Engineer: The site on RNA polymerase sigma24 factor from Actinomycetes is a helical surface where nonpolar side chains lie beside acidic ones. A binder has to cover the former without stranding the latter away from water or a polar partner.

The target sequence is: MRPFEDVVARHGSTVLRVCRAVVGPVDAEDAWSETFLSALRAYPGLPADANVEAWLVTIAHRRALDVGRANSRRAVPTDTVPDRPSGRDDPADRHPDLWAALASLPGKQRQAVAYHHIAGLPFAEIAVLLDNSPDAARRACADGLKKLRSIYRQETLR

The starting minibinder, 65 residues long, is: MSEKAKEVLIKMLHEVYGKKKGLSLEETIKLFDEGLKEAEKQPNLSDIEKLEVAFKYAKKVIKSQ

Folding the sequences together gives this model.
């Protein structure tokens, strides 16, 4: 079993990117920190042959859902101001258009894209998280990517 | 386990929150240790629970800057 510090070093940035894609930039750090706090407590019980990254994404999935539920009780931030192609985006801007695009996806499509393309999970494992079949998880991911590519083609072409 | 877990949490705290606010690692450690002092005031916390309190304390302080 690897030391927990090595687990954080190896997987921390991937889990943060997954959290950001699933719950957005405002809540990502809270979901991420809750994920690793939960992981620290559960890590001694993890089987030696477990896929540690898939296990972390499982925790992150549940923490992100909890964060999303708590935040849906607040007034929704309306800071999704449409970016103008006048070069107004500051370098500190984390591409609000990307989060707006991700937020426009049905939740399972957004999750399937994040878990497969950011975290590298096979669709059989994603299906367990989404409570569907591997074929359904594959289709959700493909449909989500198709929608994202269409949005970026509109913004970056011409 | 506890000392290595503390080190991991301090590194996480610094990399994700402290650097964004211009804190040095040493400054982040001081905030975490303040959080540990707050956690020690609570009876019946496990070592992990104390580390969780310390992390959340320091995160709150850093984010309020």
């Amino acid at each position: 079993m690897r030391p927990f510090e090595d687990v954080v070093a190896r997987h921390g940035s991937t889990v943060l990117r997954v959290c950001r894609a699933v719950v957005g930039p405002v809540d990502a750090e809270d979901a991420w920190s809750e994920t690793f706090l939960s992981a620290l407590r559960a890590y001694p019980g993890l089987p030696a042959d477990a896929n540690v990254e898939a296990w972390l994404v499982t925790i992150a999935h549940r923490r992100a859902l909890d964060v999303g539920r708590a935040n849906s009780r607040r007034a929704v931030p309306t800071d999704t101001v449409p970016d103008r192609p006048s070069g107004r985006d500051d370098p500190a801007d984390r591409h609000p258009d990307l989060w707006a695009a991700l937020a426009s996806l049905p939740g399972k499509q957004r999750q399937a894209v994040a878990y497969h393309h950011i975290a590298g999970l096979p669709f059989a494992e994603i299906a367990v998280l989404l409570d569907n079949s591997p074929d359904a998880a594959r289709r959700a991911c493909a449909d989500g990517l198709k929608k994202l590519r269409s949005i970026y083609r509109q913004e970056t072409l011409r | 386990m506890s000392e290595k877990a503390k080190e991991v949490l301090i590194k996480m705290l610094h990399e994700v929150y402290g650097k964004k606010k211009g804190l040095s690692l040493e400054e982040t450690i001081k905030l975490f240790d303040e959080g540990l002092k707050e956690a020690e005031k609570q009876p019946n916390l496990s070592d992990i629970e104390k580390l969780e309190v310390a992390f959340k304390y320091a995160k709150k302080v850093i984010k309020s800057q």

Analyst: All structures and binding outcomes here come from computation, not measurement. The binder meets the site with helices 1 and 3. Each design mutates the best binder so far, the baseline, and is compared with it.

Engineer: What does E to I at position 52 do?

Analyst: Predicted binding is improved, and this becomes the baseline. On helix 3, the glutamate rests against target L37, while isoleucine reaches target R41 too. Binder Y17 also gains contact with target S33. A nonpolar side chain probably suits the leucine better.

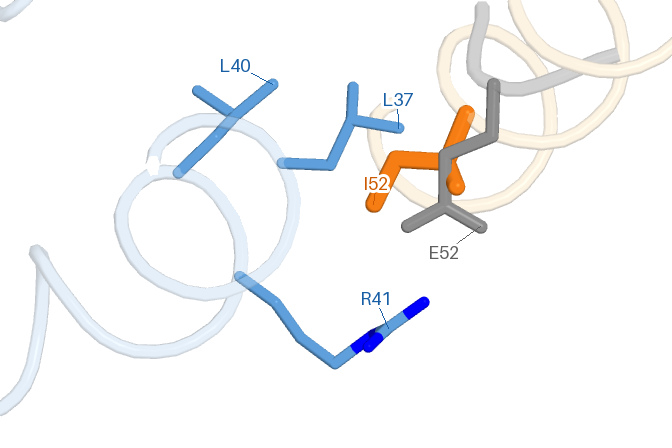
E to I at position 52, with the old side chain gray, the new one orange, and target L37, L40 and R41 blue. In every panel, a dashed line is a polar contact in that particular model; the discussion ignores those that don't recur across predictions.

Engineer: And I to T at position 48?

Analyst: Predicted affinity is essentially unchanged, so isoleucine stays. Both side chains reach target L40 from helix 3, which may explain the tolerance.

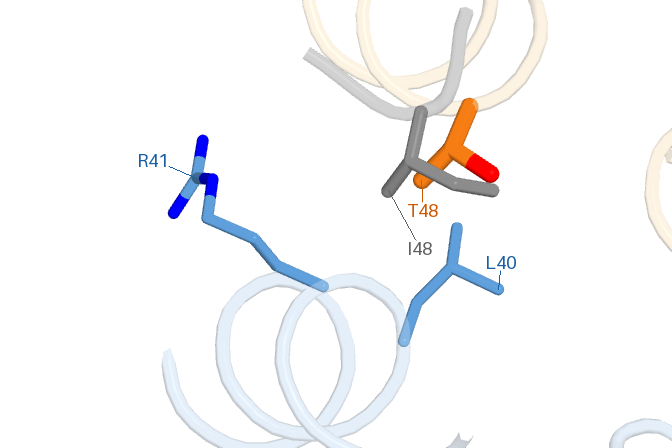
I to T at position 48, beside target L40 and R41.

Engineer: What about I to S at position 52?

Analyst: Predicted affinity falls sharply. Isoleucine covers target L37 and R41, whereas the serine design cannot be placed reliably. Serine is probably too small and polar to replace that packing.

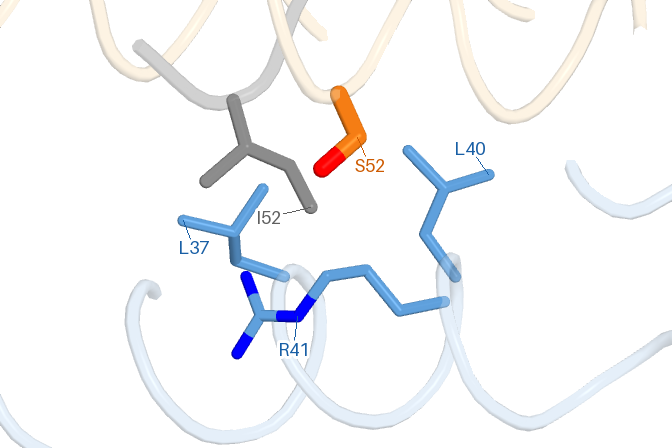
I to S at position 52, with target L37, L40 and R41.

Engineer: How does L to R at position 9 fare?

Analyst: It is expected to hurt badly. This helix 1 leucine lies against target L37 and L40, and arginine leaves the binding mode uncertain. A long, charged side chain likely fits poorly among those leucines.

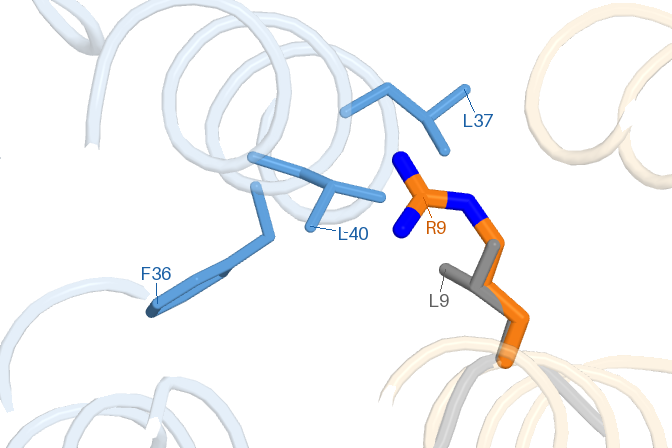
L to R at position 9, overlaid on the baseline pose with target F36, L37 and L40.

Engineer: And V to S at position 16?

Analyst: Predicted binding holds level, and the baseline stands. On helix 1, valine touches target E29 and W32, while serine keeps only E29. The tryptophan contact seems dispensable here.

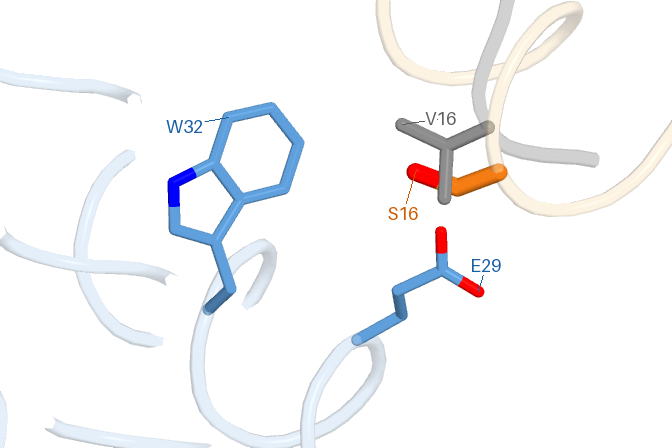
V to S at position 16, near target E29 and W32.

Engineer: What follows from I to M at position 48?

Analyst: Predicted binding is greatly reduced. Isoleucine meets target L40, but methionine yields no dependable arrangement. Its longer chain may not fit where branched isoleucine and threonine do.

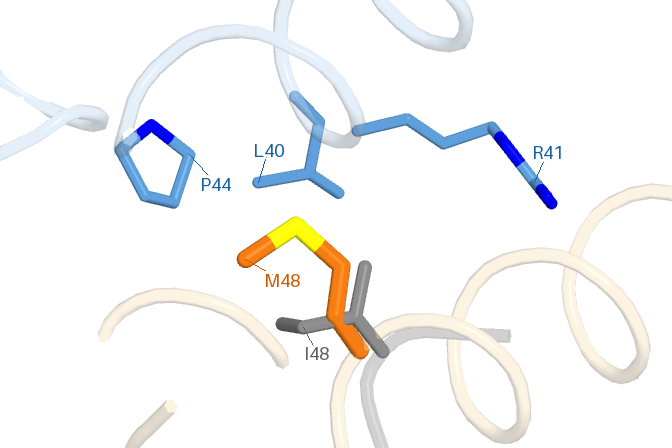
I to M at position 48, with target L40, R41 and P44.

Engineer: What about Y to L at position 17?

Analyst: Predicted affinity decreases steeply, with no trustworthy pose. From helix 1, tyrosine hydrogen-bonds to target D30, S33 and the E29 backbone, and leans on S33. Leucine's side chain cannot form those bonds, a plausible cause.

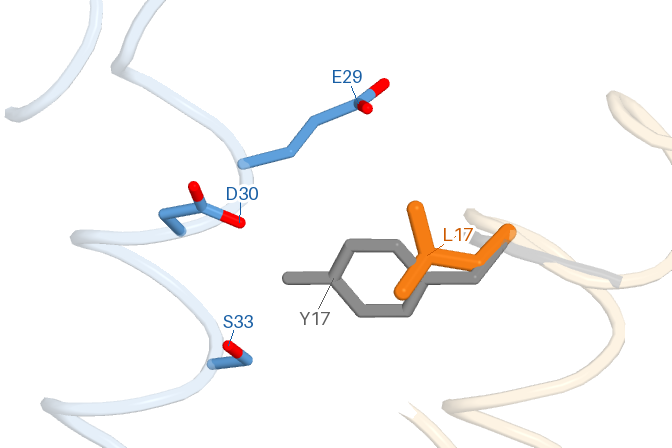
Y to L at position 17, overlaid on the baseline pose with target E29, D30 and S33.

Engineer: Suppose I to W at position 52 comes with F to M at position 55?

Analyst: Together they are expected to hurt severely. In the baseline, I52 contacts target L37 and R41, and its helix 3 neighbour F55 contacts target S33 and L37. The new design has no reliable placement. Crowding by tryptophan or loss of the phenyl ring could be responsible, but the effects cannot be separated.

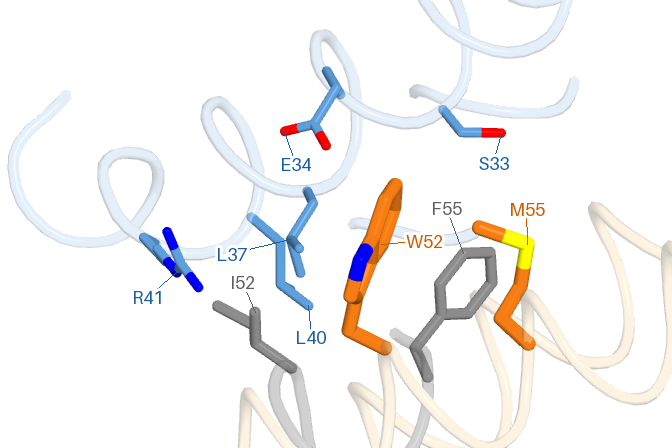
I to W at position 52 and F to M at position 55, with target S33, E34, L37, L40 and R41.

Engineer: And K to R at position 59?

Analyst: Predicted affinity rises sharply, giving a new baseline. Lysine on helix 3 forms a salt bridge with target E34. Arginine keeps it and adds a hydrogen bond to target S33, probably because its broad guanidinium group can serve both partners.

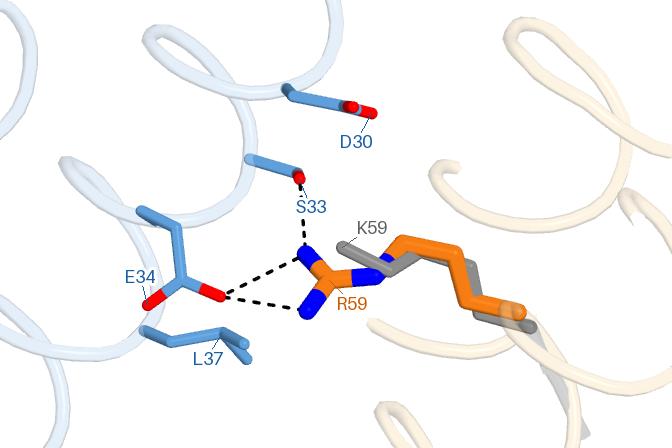
K to R at position 59, with target D30, S33, E34 and L37.

Engineer: On this baseline, what does I to T at position 48 do?

Analyst: Now predicted binding is reduced, so isoleucine remains. Either residue touches target L40, and binder E49 even gains a salt bridge with target R41. The contacts do not explain the decline.

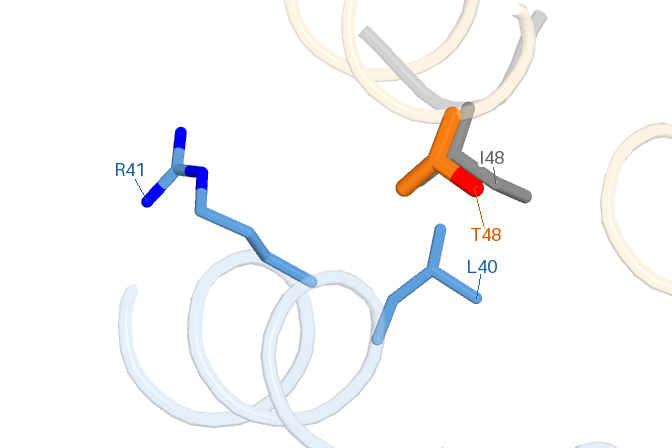
I to T at position 48, near target L40 and R41.

Engineer: How about V to G at position 16 with S to D at position 46?

Analyst: The pair is expected to help, and both mutations enter the baseline. Glycine only grazes target E29 and W32, which valine packs against. Position 46, in a loop, has no lasting target contact before or after. Binder V8 gains contact with target F4, perhaps through a small shift of helix 1, but neither mutation can take the credit alone.

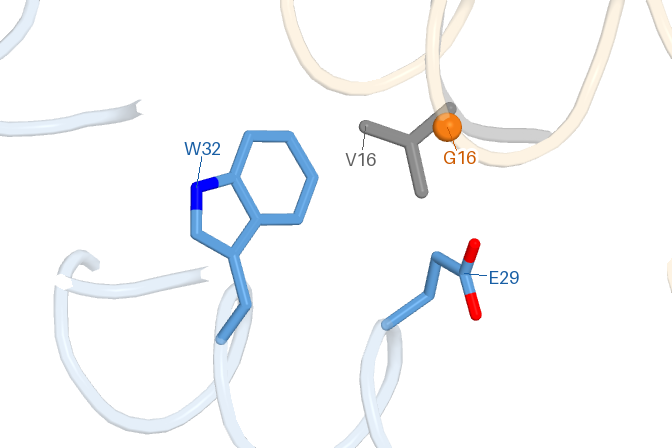
V to G at position 16, with target E29 and W32.

Engineer: What does M to F at position 12 give?

Analyst: A large decrease in predicted affinity. Both residues reach from helix 1 to target V8, W32 and F36, so the contacts alone offer no explanation. Flexible methionine may fit that surface better than a rigid ring.

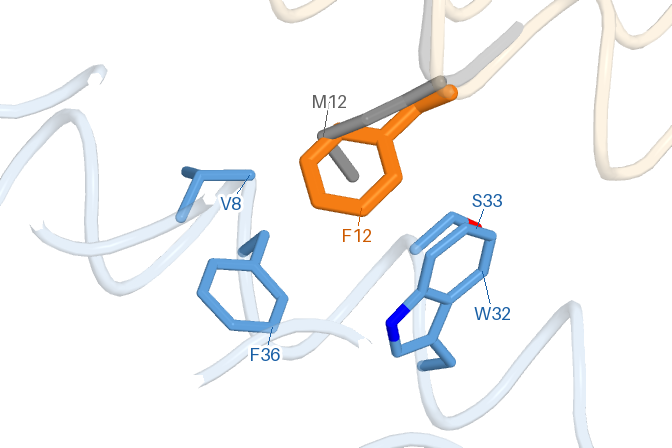
M to F at position 12, with target V8, W32, S33 and F36.

Engineer: And K to L at position 4?

Analyst: Predicted binding is about the same, and lysine stays. Either side chain on helix 1 rests against target E5, suggesting the positive charge adds little.

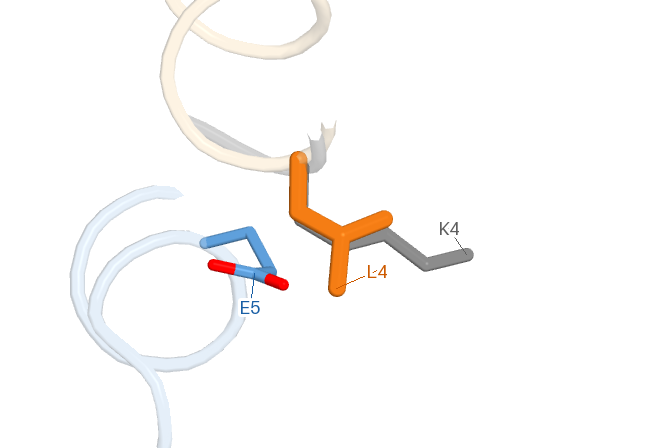
K to L at position 4, beside target E5.

Engineer: What happens with R to S at position 59?

Analyst: Predicted affinity falls a long way, and the pose becomes uncertain. Arginine bonds with target S33 and E34, while serine is uncharged and probably too short to bridge them.

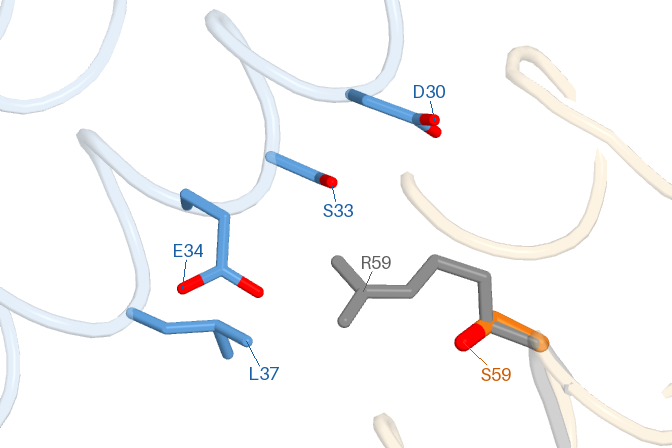
R to S at position 59, overlaid on the baseline pose with target D30, S33, E34 and L37.

Engineer: And F to I at position 55?

Analyst: Predicted binding is strongly reduced. Phenylalanine spans target S33 and L37, but isoleucine reaches only L37, and binder V8 loses target F4. The ring's breadth may help seat the binder.

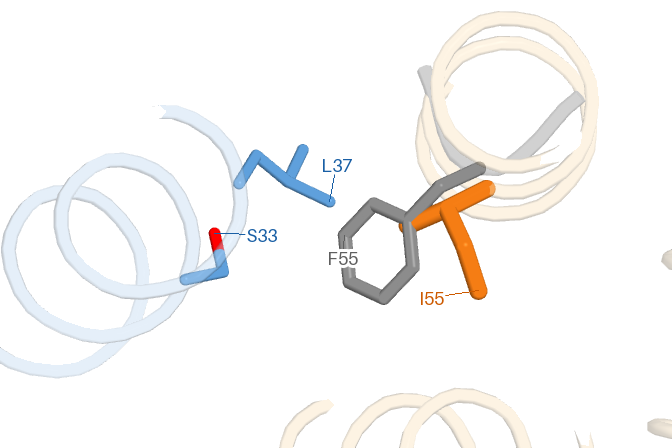
F to I at position 55, with target S33 and L37.

Engineer: What about G to A at position 16?

Analyst: Predicted affinity hardly moves, so glycine is kept. Alanine restores packing against target E29 and W32, which glycine merely brushes, again suggesting that these contacts matter little.

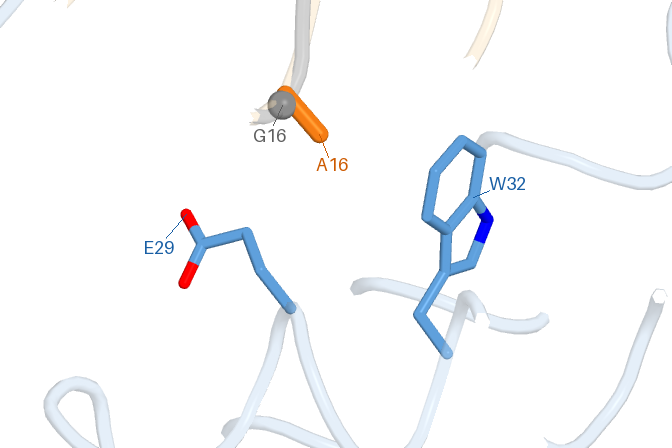
G to A at position 16, beside target E29 and W32.

Engineer: How does I to K at position 52 fare?

Analyst: It is expected to hurt greatly. Isoleucine's packing against target L37 and R41 gives way to an unresolved binding mode. Lysine would put positive charge near a leucine and an arginine, probably suiting neither.

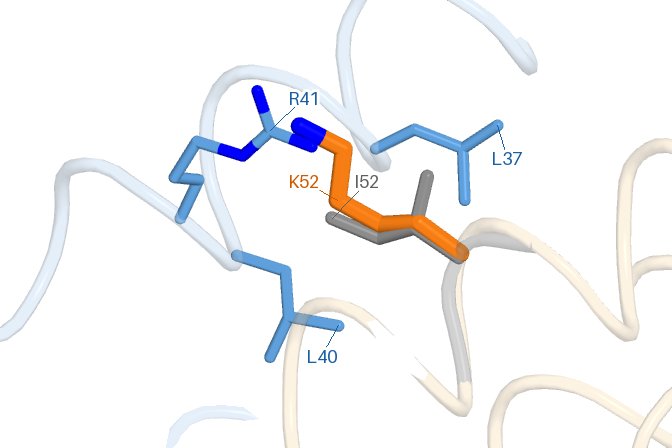
I to K at position 52, overlaid on the baseline pose with target L37, L40 and R41.

Engineer: Which design is best overall?

Analyst: The one combining E to I at position 52, K to R at position 59, V to G at position 16 and S to D at position 46. Its predicted binding is greatly improved over the start, and its interface is modelled with confidence.

Its sequence is: MSEKAKEVLIKMLHEGYGKKKGLSLEETIKLFDEGLKEAEKQPNLDDIEKLIVAFKYARKVIKSQ

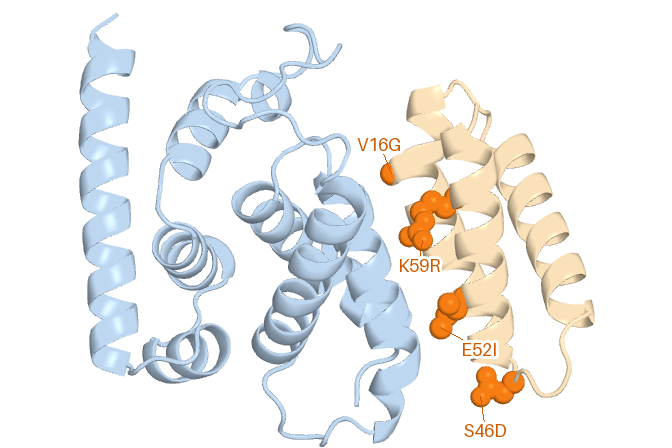
The final complex, with the target pale blue, the binder pale orange and side chains that differ from the start as orange spheres.

Engineer: So what does this target want from a binder?

Analyst: The predictions favor nonpolar side chains of particular shapes: L9 and I48 against target L40, M12 against target V8, W32 and F36, and I52 and F55 over target L37. For the polar stretch, they favor Y17 hydrogen-bonding to target E29, D30 and S33, and R59 linking target S33 and E34. Binder K20 and K63 add salt bridges to target E29 and D30, respectively, though no mutation probes them.

Binder positions 4 and 16 appear tolerant. The predictions argue against arginine at 9, phenylalanine at 12, leucine at 17, isoleucine at 55, serine at 59, and small polar or charged residues at 52. At 48, they disfavor methionine, and threonine too once R59 is present. On this surface, shape seems to matter even when one nonpolar residue replaces another.